Pairing with a strand on a DUF2846 protein

The exposed edge of a beta strand poses a particular chemical problem. Its backbone offers hydrogen bonds, but water already satisfies them, so a binder has to match their geometry while fitting its side chains around whatever lies nearby. Here the target is a DUF2846 domain-containing protein from Pelomonas saccharophila, possibly just one domain of it, and the binder is a 65-residue miniprotein.

Target sequence: MESEAKQFVARPDVLTLYIVRSRWRDLVYRVAVSIDDGQPIQTVPNSFVRIRLSPGEHQVVLQWKDVRQVIIVRGATGSIAFLELAGSTGLFHTEYGWANVSDVDAKRKITAAHLIADLDSPT

Starting binder: SLAALAEAAARAAEDLPRGGRFRFRFEGEPVDGRVLQRDRPGSVMLEVVYKKDNRRERQLFVIPN

Backbone model:
């Protein structure tokens, strides 16, 4: 499952979404991620998830304490989308958000991380 | 809806490189946008800013190719 997921093979009938956290030094905080108001996935540092989705638009939400950050993924069947959830440390707190990452850099980070969820979520 | 906003943003941002800026009207409101990342081949990441309930809202989109 994990080694196959790291081949980034598209499925012709779905939109495939990868979400990666590559930064271990952002402590071991769990950050909840949900798709289209679905059940949250508790993400951890140095991990990734793969989610198969119906084509179209999907709302992807991270939740950290009282902060919600929303990104919309829009794709056709046979597409692969990559998101990076990244933390930054301020003077008195840690914040989390959706990072600006290229597909190439996302794949590199995923290859170095561990698969923690592999879900079919067609709605 | 966010789905319709994403489609309009993708259309407005078509062929713009990373750092490209665009503007369009959506449901009577101006929307400003920029391309945060564009891979070729690959995904595009867009940021749009618009007014909702007298507040400036930011919305991110990722659209794979």
């Amino acid at each position: 499952m994990e080694s196959e997921a790291k081949q980034f093979v598209a499925r012709p009938d779905v939109l495939t979404l990868y979400i990666v956290r590559s930064r271990w030094r952002d402590l071991v905080y769990r950050v909840a991620v949900s798709i289209d108001d679905g059940q949250p996935i508790q993400t951890v540092p140095n991990s990734f998830v793969r989610i198969r989705l119906s084509p179209g638009e999907h709302q992807v939400v991270l939740q950290w304490k009282d902060v919600r950050q929303v990104i919309i993924v829009r794709g056709a069947t046979g597409s692969i989308a990559f998101l990076e959830l990244a933390g930054s440390t301020g003077l008195f707190h840690t914040e989390y958000g959706w990072a600006n990452v290229s597909d190439v850099d996302a794949k590199r980070k995923i290859t170095a991380a561990h698969l923690i969820a592999d879900l079919d979520s067609p709605t | 809806s966010l789905a319709a906003l994403a489609e309009a943003a993708a259309r407005a941002a078509e062929d713009l490189p990373r750092g490209g800026r665009f503007r369009f009207r959506f449901e009577g409101e101006p929307v400003d946008g920029r391309v945060l990342q564009r891979d070729r081949p690959g995904s595009v990441m867009l940021e749009v800013v618009y007014k909702k309930d007298n507040r400036r809202e930011r919305q991110l989109f990722v659209i794979p190719n």

Every structure and binding outcome here comes from computation, not experiment.

The site runs along the target's V70 to G75, with hydrophobic I71, A81 and L83, charged E57 and R74, and a largely polar stretch from N100 to D103. In the starting model, the binder's fourth strand pairs with the target backbone through L60 and V62. Its second and third strands meet the polar stretch, while its helix rests against the target's E57 and I72. Each step makes one or two replacements in the parent, meaning the best design so far, and is compared with it.

If the binder takes A3M and E7M together, it is predicted to bind less strongly. Both positions are in the helix, where A3 sits against the target's E57 and E7 grazes its R74. The variant has no dependable bound structure. Methionine may be too long for the alanine's space, and it also removes a negative charge near R74, but the two effects cannot be separated. The starting design remains the parent.

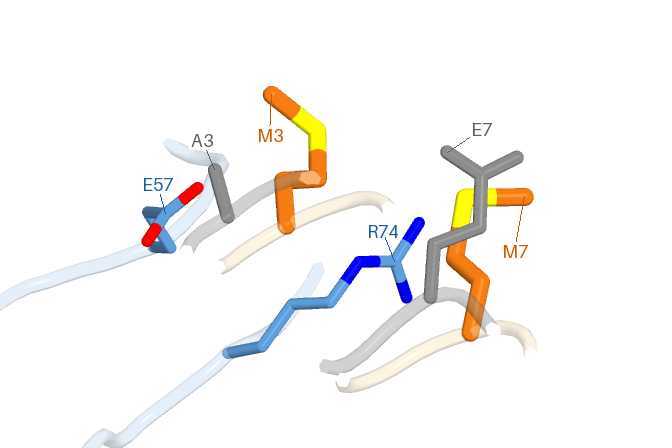
A3M and E7M near the target's E57 and R74, with old side chains in gray, new ones in orange and target residues in blue. The close-ups each come from a single predicted structure, whose polar contacts are dashed; the description keeps to bonds found in a majority of the models.

With L60V, modelled binding is about as tight as the parent's. L60, in the fourth strand, leans on the target's I71 and pairs backbone to backbone with I72. Valine is shorter but still hydrophobic and well suited to strands, so it might serve similarly. The variant's placement is uncertain, however, which makes this a tentative tie. L60 stays.

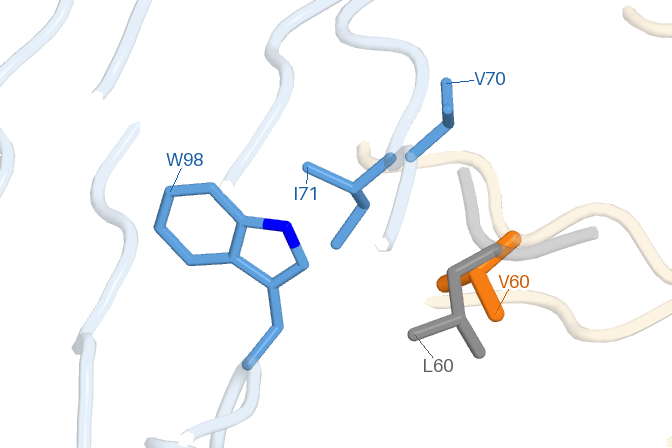
L60V beside the target's V70, I71 and W98.

After V62D, the predicted affinity is lower. V62 lies at the heart of the strand pairing, its backbone bonded to the target's I72 and R74 and its side chain nestled against I71 and L83. No reliable complex emerges with aspartate. A likely reason is that a carboxylate would give up water here and find no polar partner in return. The replacement is dropped.

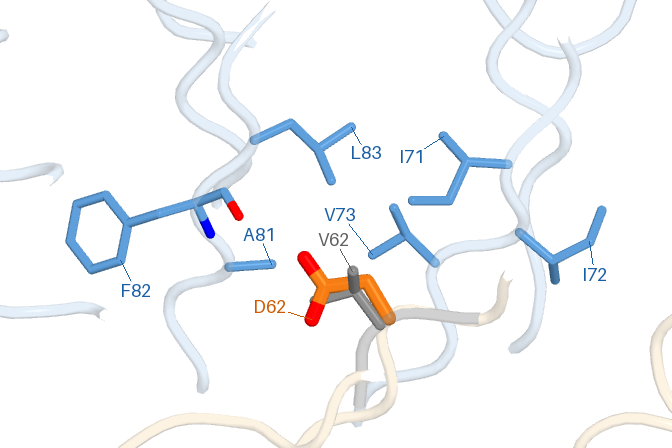
V62D, overlaid on the parent's pose, among the target's I71, V73, A81 and L83.

Against the parent, V62F is predicted to make a poorer binder, again without a trustworthy pose. Phenylalanine keeps the hydrophobic character that suits the target's I71 and L83, but is much bulkier. Together with the aspartate result, this suggests a space that needs something both nonpolar and compact. V62 is retained.

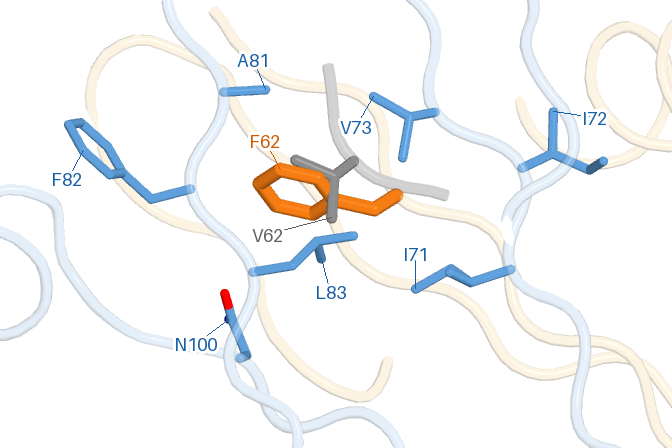
V62F among the target's I71, V73, A81 and L83.

If N65D is introduced, the binder is expected to hold on about as strongly as before. This last residue of the chain only brushes the target's S79, as either asparagine or aspartate. The new charge seems to have little to interact with, and the parent is unchanged.

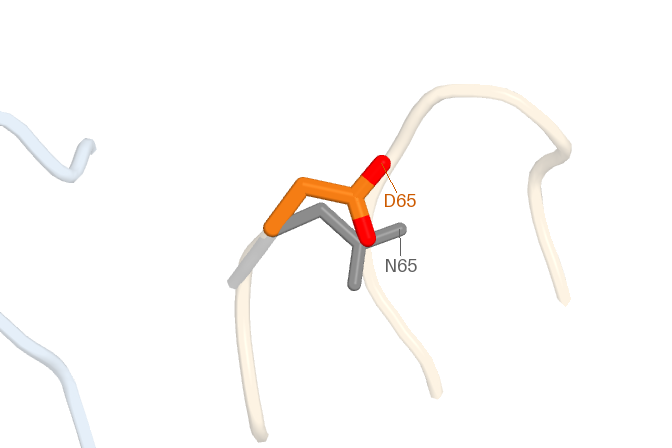
N65D, with no target residue close enough to be drawn.

With S43A and L60A, the predicted grip is looser. In the parent's third strand, S43 hydrogen-bonds to the target's D103 through both backbone and side chain, while L60 covers I71. The alanines remove a hydroxyl from one spot and most of a hydrophobic side chain from the other. Either loss could matter, and the variant cannot be placed well enough to tell. Neither replacement is kept.

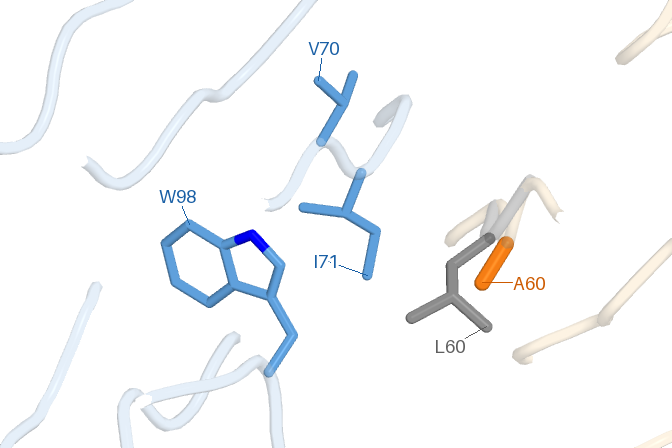
L60A, overlaid on the parent's pose, near the target's V70, I71 and W98.

After Q59E and F61Y, computed affinity falls. Both original residues belong to the fourth strand and press against the target's I72. Adding a charge and a hydroxyl beside that hydrophobic side chain may be unfavorable, but the binding mode becomes unclear and neither replacement can be singled out. Both are discarded.

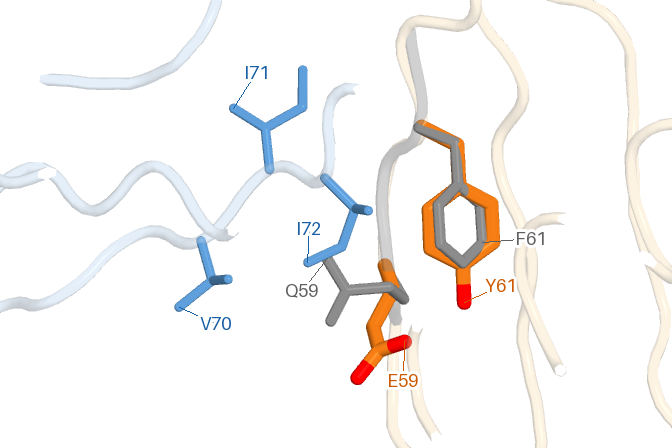
Q59E and F61Y, overlaid on the parent's pose, beside the target's V70, I71 and I72.

Compared with the parent, E7V leaves a weaker predicted binder with no settled position on the target. E7 only just reaches the target's R74, so the contacts explain little. Valine is a poor helix former and offers nothing polar to the nearby charges of E57 and R74, either of which might contribute. It is not adopted.

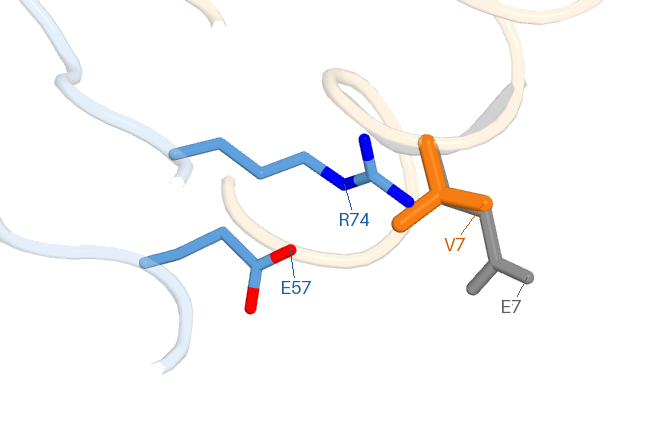
E7V, overlaid on the parent's pose, near the target's E57 and R74.

If D39L is made, binding is predicted to weaken. D39, in the second strand, lies against the target's S102 and D103 and hydrogen-bonds to the D103 backbone, despite the two aspartates sharing a charge. Leucine would remove that repulsion, but its side chain cannot hydrogen-bond, and it yields no convincing complex. Polarity may matter more here than the charge mismatch. D39 stays.

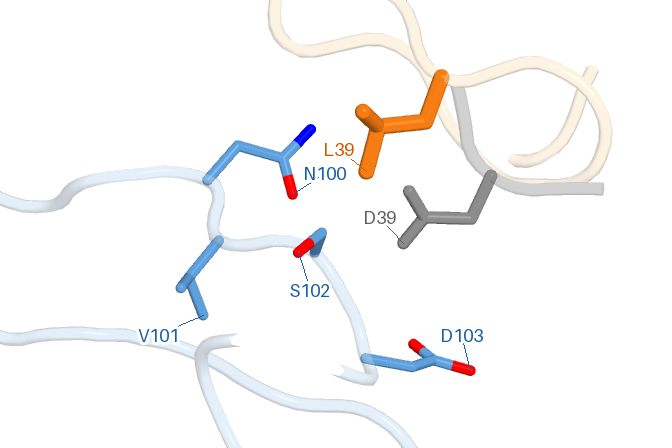
D39L beside the target's N100, V101, S102 and D103.

With A6D and L36F, the binder is modelled as binding more loosely. A6, in the helix, is at the fringe of the target's R74, and L36, in the second strand, hydrogen-bonds to the target's N100 through its backbone. The variant's pose is unreliable, and the old contacts do not reveal whether the added charge or the larger ring is responsible. The parent stands.

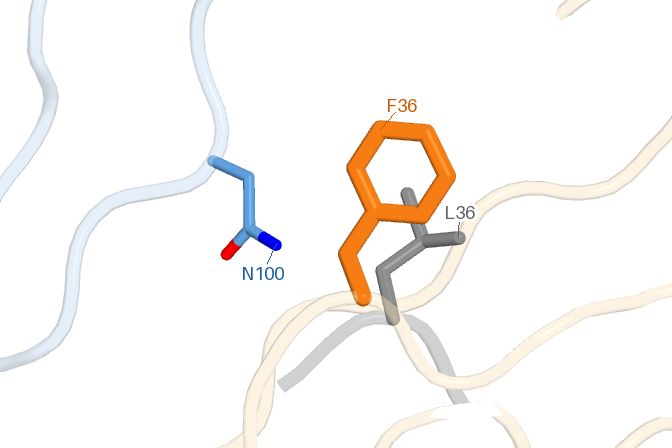
L36F near the target's N100.

After Q37M, the predicted affinity is about the same. Q37, in the second strand, rests on the target's S102, whereas methionine makes only a glancing contact with V101. Neither side chain hydrogen-bonds to the target, so this looks like an exchange of one modest contact for another. It is not carried forward.

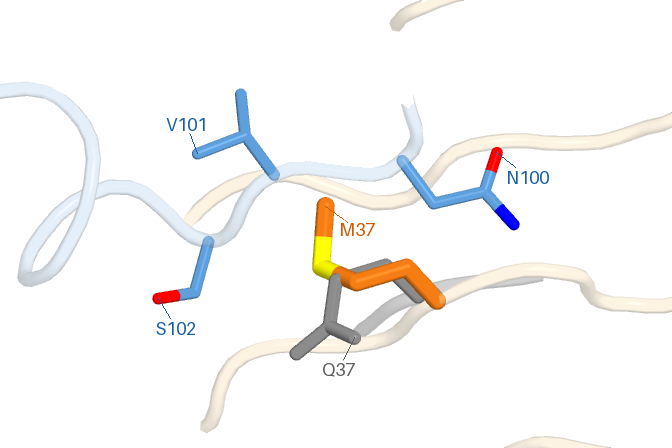
Q37M beside the target's N100, V101 and S102.

Against the parent, S43E is expected to give a poorer binder. The small serine hydrogen-bonds to the target's D103, and glutamate would bring a longer, negatively charged side chain up to that same acid. Repulsion or crowding is plausible, though there is no firm bound structure to check. The replacement is set aside.

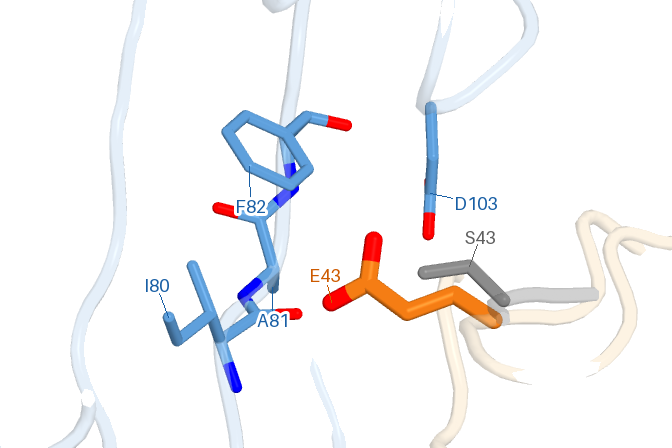
S43E, overlaid on the parent's pose, near the target's I80, A81, F82 and D103.

If the binder carries A3Q, it is predicted to bind less strongly, and its placement becomes doubtful. A3 is where the helix meets the target's E57. Glutamine could in principle hydrogen-bond to that glutamate, but like the methionine tried earlier, it needs more room than alanine. Tight spacing would fit both results, so this position may favor a small residue. A3 remains.

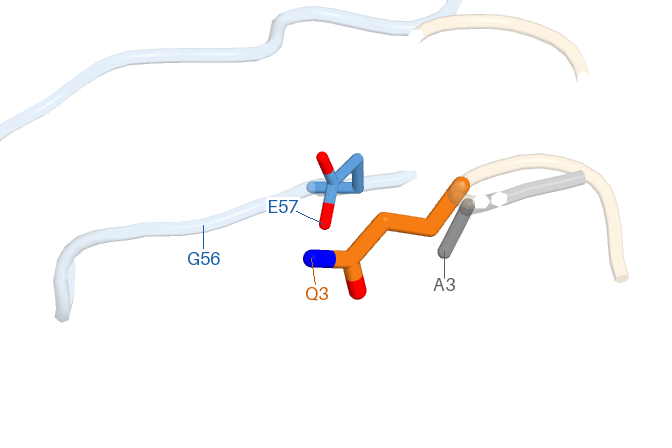
A3Q, overlaid on the parent's pose, beside the target's G56 and E57.

With Q37R, predicted binding is far tighter. Where glutamine simply rested on the target's S102, arginine lies along V101 and S102 and hydrogen-bonds to N100 and to the backbone of V101. Elsewhere, the binder's E7 settles against the target's R74. Since methionine made no real difference at position 37, a long side chain alone seems insufficient, and the gain probably comes from arginine's reach combined with its hydrogen-bond donors. This variant becomes the parent.

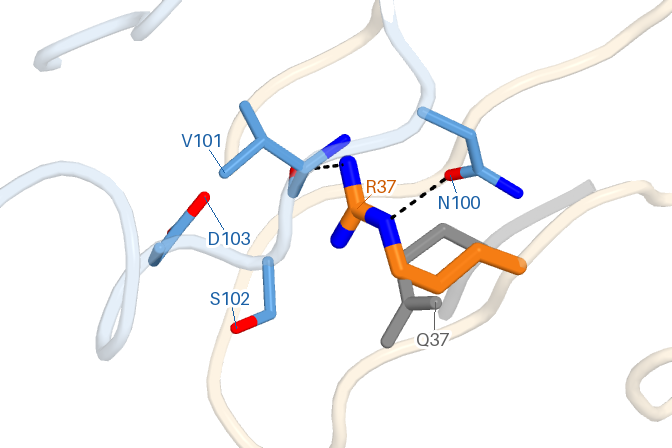
Q37R alongside the target's N100, V101, S102 and D103.

After P64V, the computed affinity is higher than that of the new parent. Proline, at the end of the fourth strand, contacts the target's G75, S79, I80 and A81 but has no backbone NH to donate. Valine keeps the contacts with S79 and A81 and forms backbone hydrogen bonds with R74 and A76, so extending the strand pairing is the likely source of the gain. The binder's S43 loses its hydrogen bonds to the target's D103 along the way, which suggests they are dispensable in this design. P64V joins Q37R in the parent.

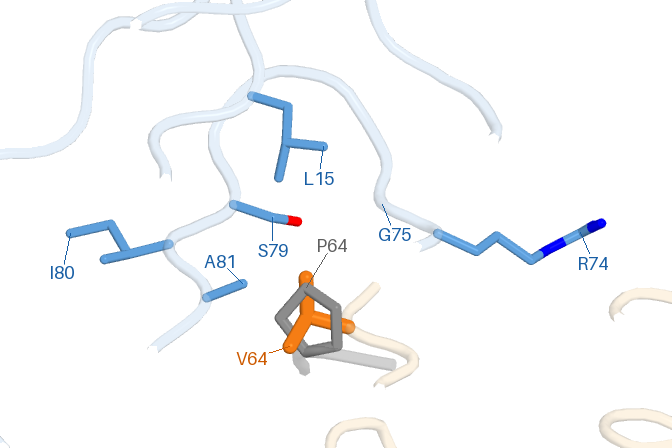
P64V among the target's L15, R74, G75, S79, I80 and A81.

Against that parent, L60Q with N65G is predicted to leave a poorer binder. Q60 still touches the target's I71 and pairs with I72, and G65 skims A76 and S79 just as asparagine does, so the contacts alone do not explain the drop. A polar amide may be a worse neighbor for I71 than leucine, or glycine may loosen the end of the chain. Neither is kept.

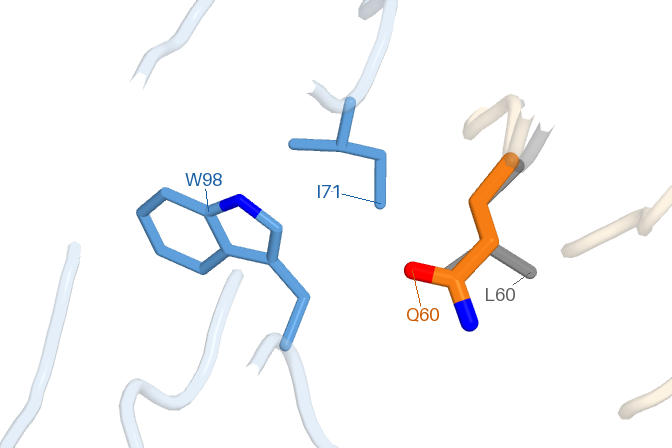
L60Q beside the target's I71 and W98.

If E7R and N65D are added, the binder is predicted to bind more strongly. In the helix, E7 lay against the target's R74. R7 keeps that contact, despite the like charges, and also reaches the target's E57 to form a salt bridge. D65 stays at the margin of A76 and S79. The salt bridge is the likelier explanation, since N65D made little difference in the starting design and nonpolar residues at position 7 brought no gain, but E7R is never tested alone. Both replacements are carried forward.

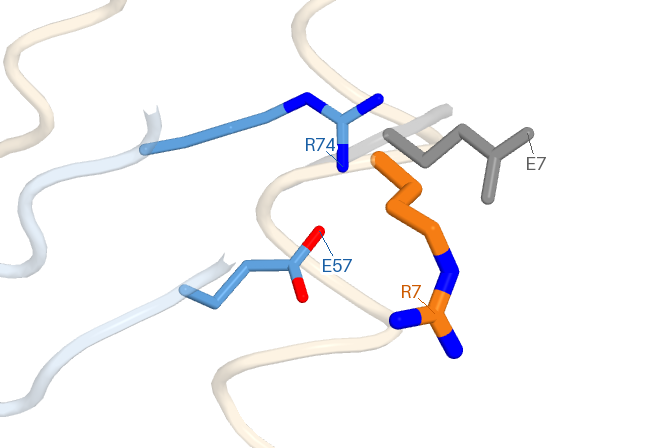
E7R beside the target's E57 and R74.

The best design overall carries E7R, Q37R, P64V and N65D. It is predicted to bind far better than the starting design, and its interface is modelled with confidence.

Final binder: SLAALARAAARAAEDLPRGGRFRFRFEGEPVDGRVLRRDRPGSVMLEVVYKKDNRRERQLFVIVD

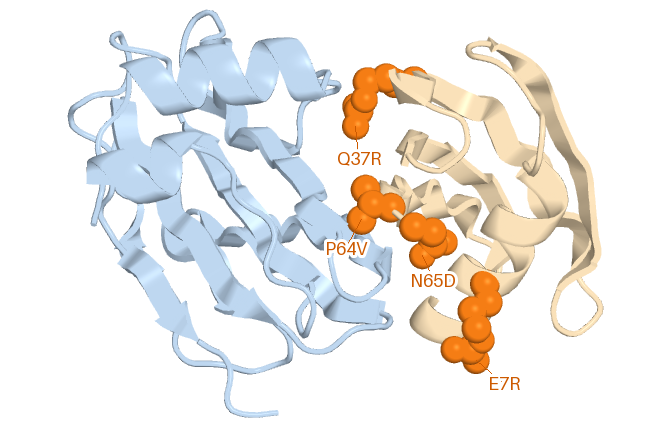
The final complex, with the target in pale blue, the binder in pale orange and side chains that differ from the start as orange spheres.

For this target, the predictions favor a binder strand that pairs with the backbone from I72 through R74 to A76, using binder positions 60, 62 and 64. They favor a hydrophobic side chain at 60 against the target's I71, a compact nonpolar one at 62 by L83, and valine at 64, with a backbone NH available and a side chain over S79, I80 and A81. In the final model, the binder's L2 and F61 cover the target's I72, while I63 rests on R74.

Around that strand, the predictions favor long side chains that reach specific polar partners: above all arginine at 37, for the target's N100 and V101, and probably arginine at 7, for E57. They also favor keeping a small residue at 3 and aspartate at 39, while position 65 appears to accept asparagine or aspartate. The choices they disfavor are an acid or a large ring at 62, proline at 64, valine at 7, leucine at 39, and glutamate at 43, where it would face the target's D103.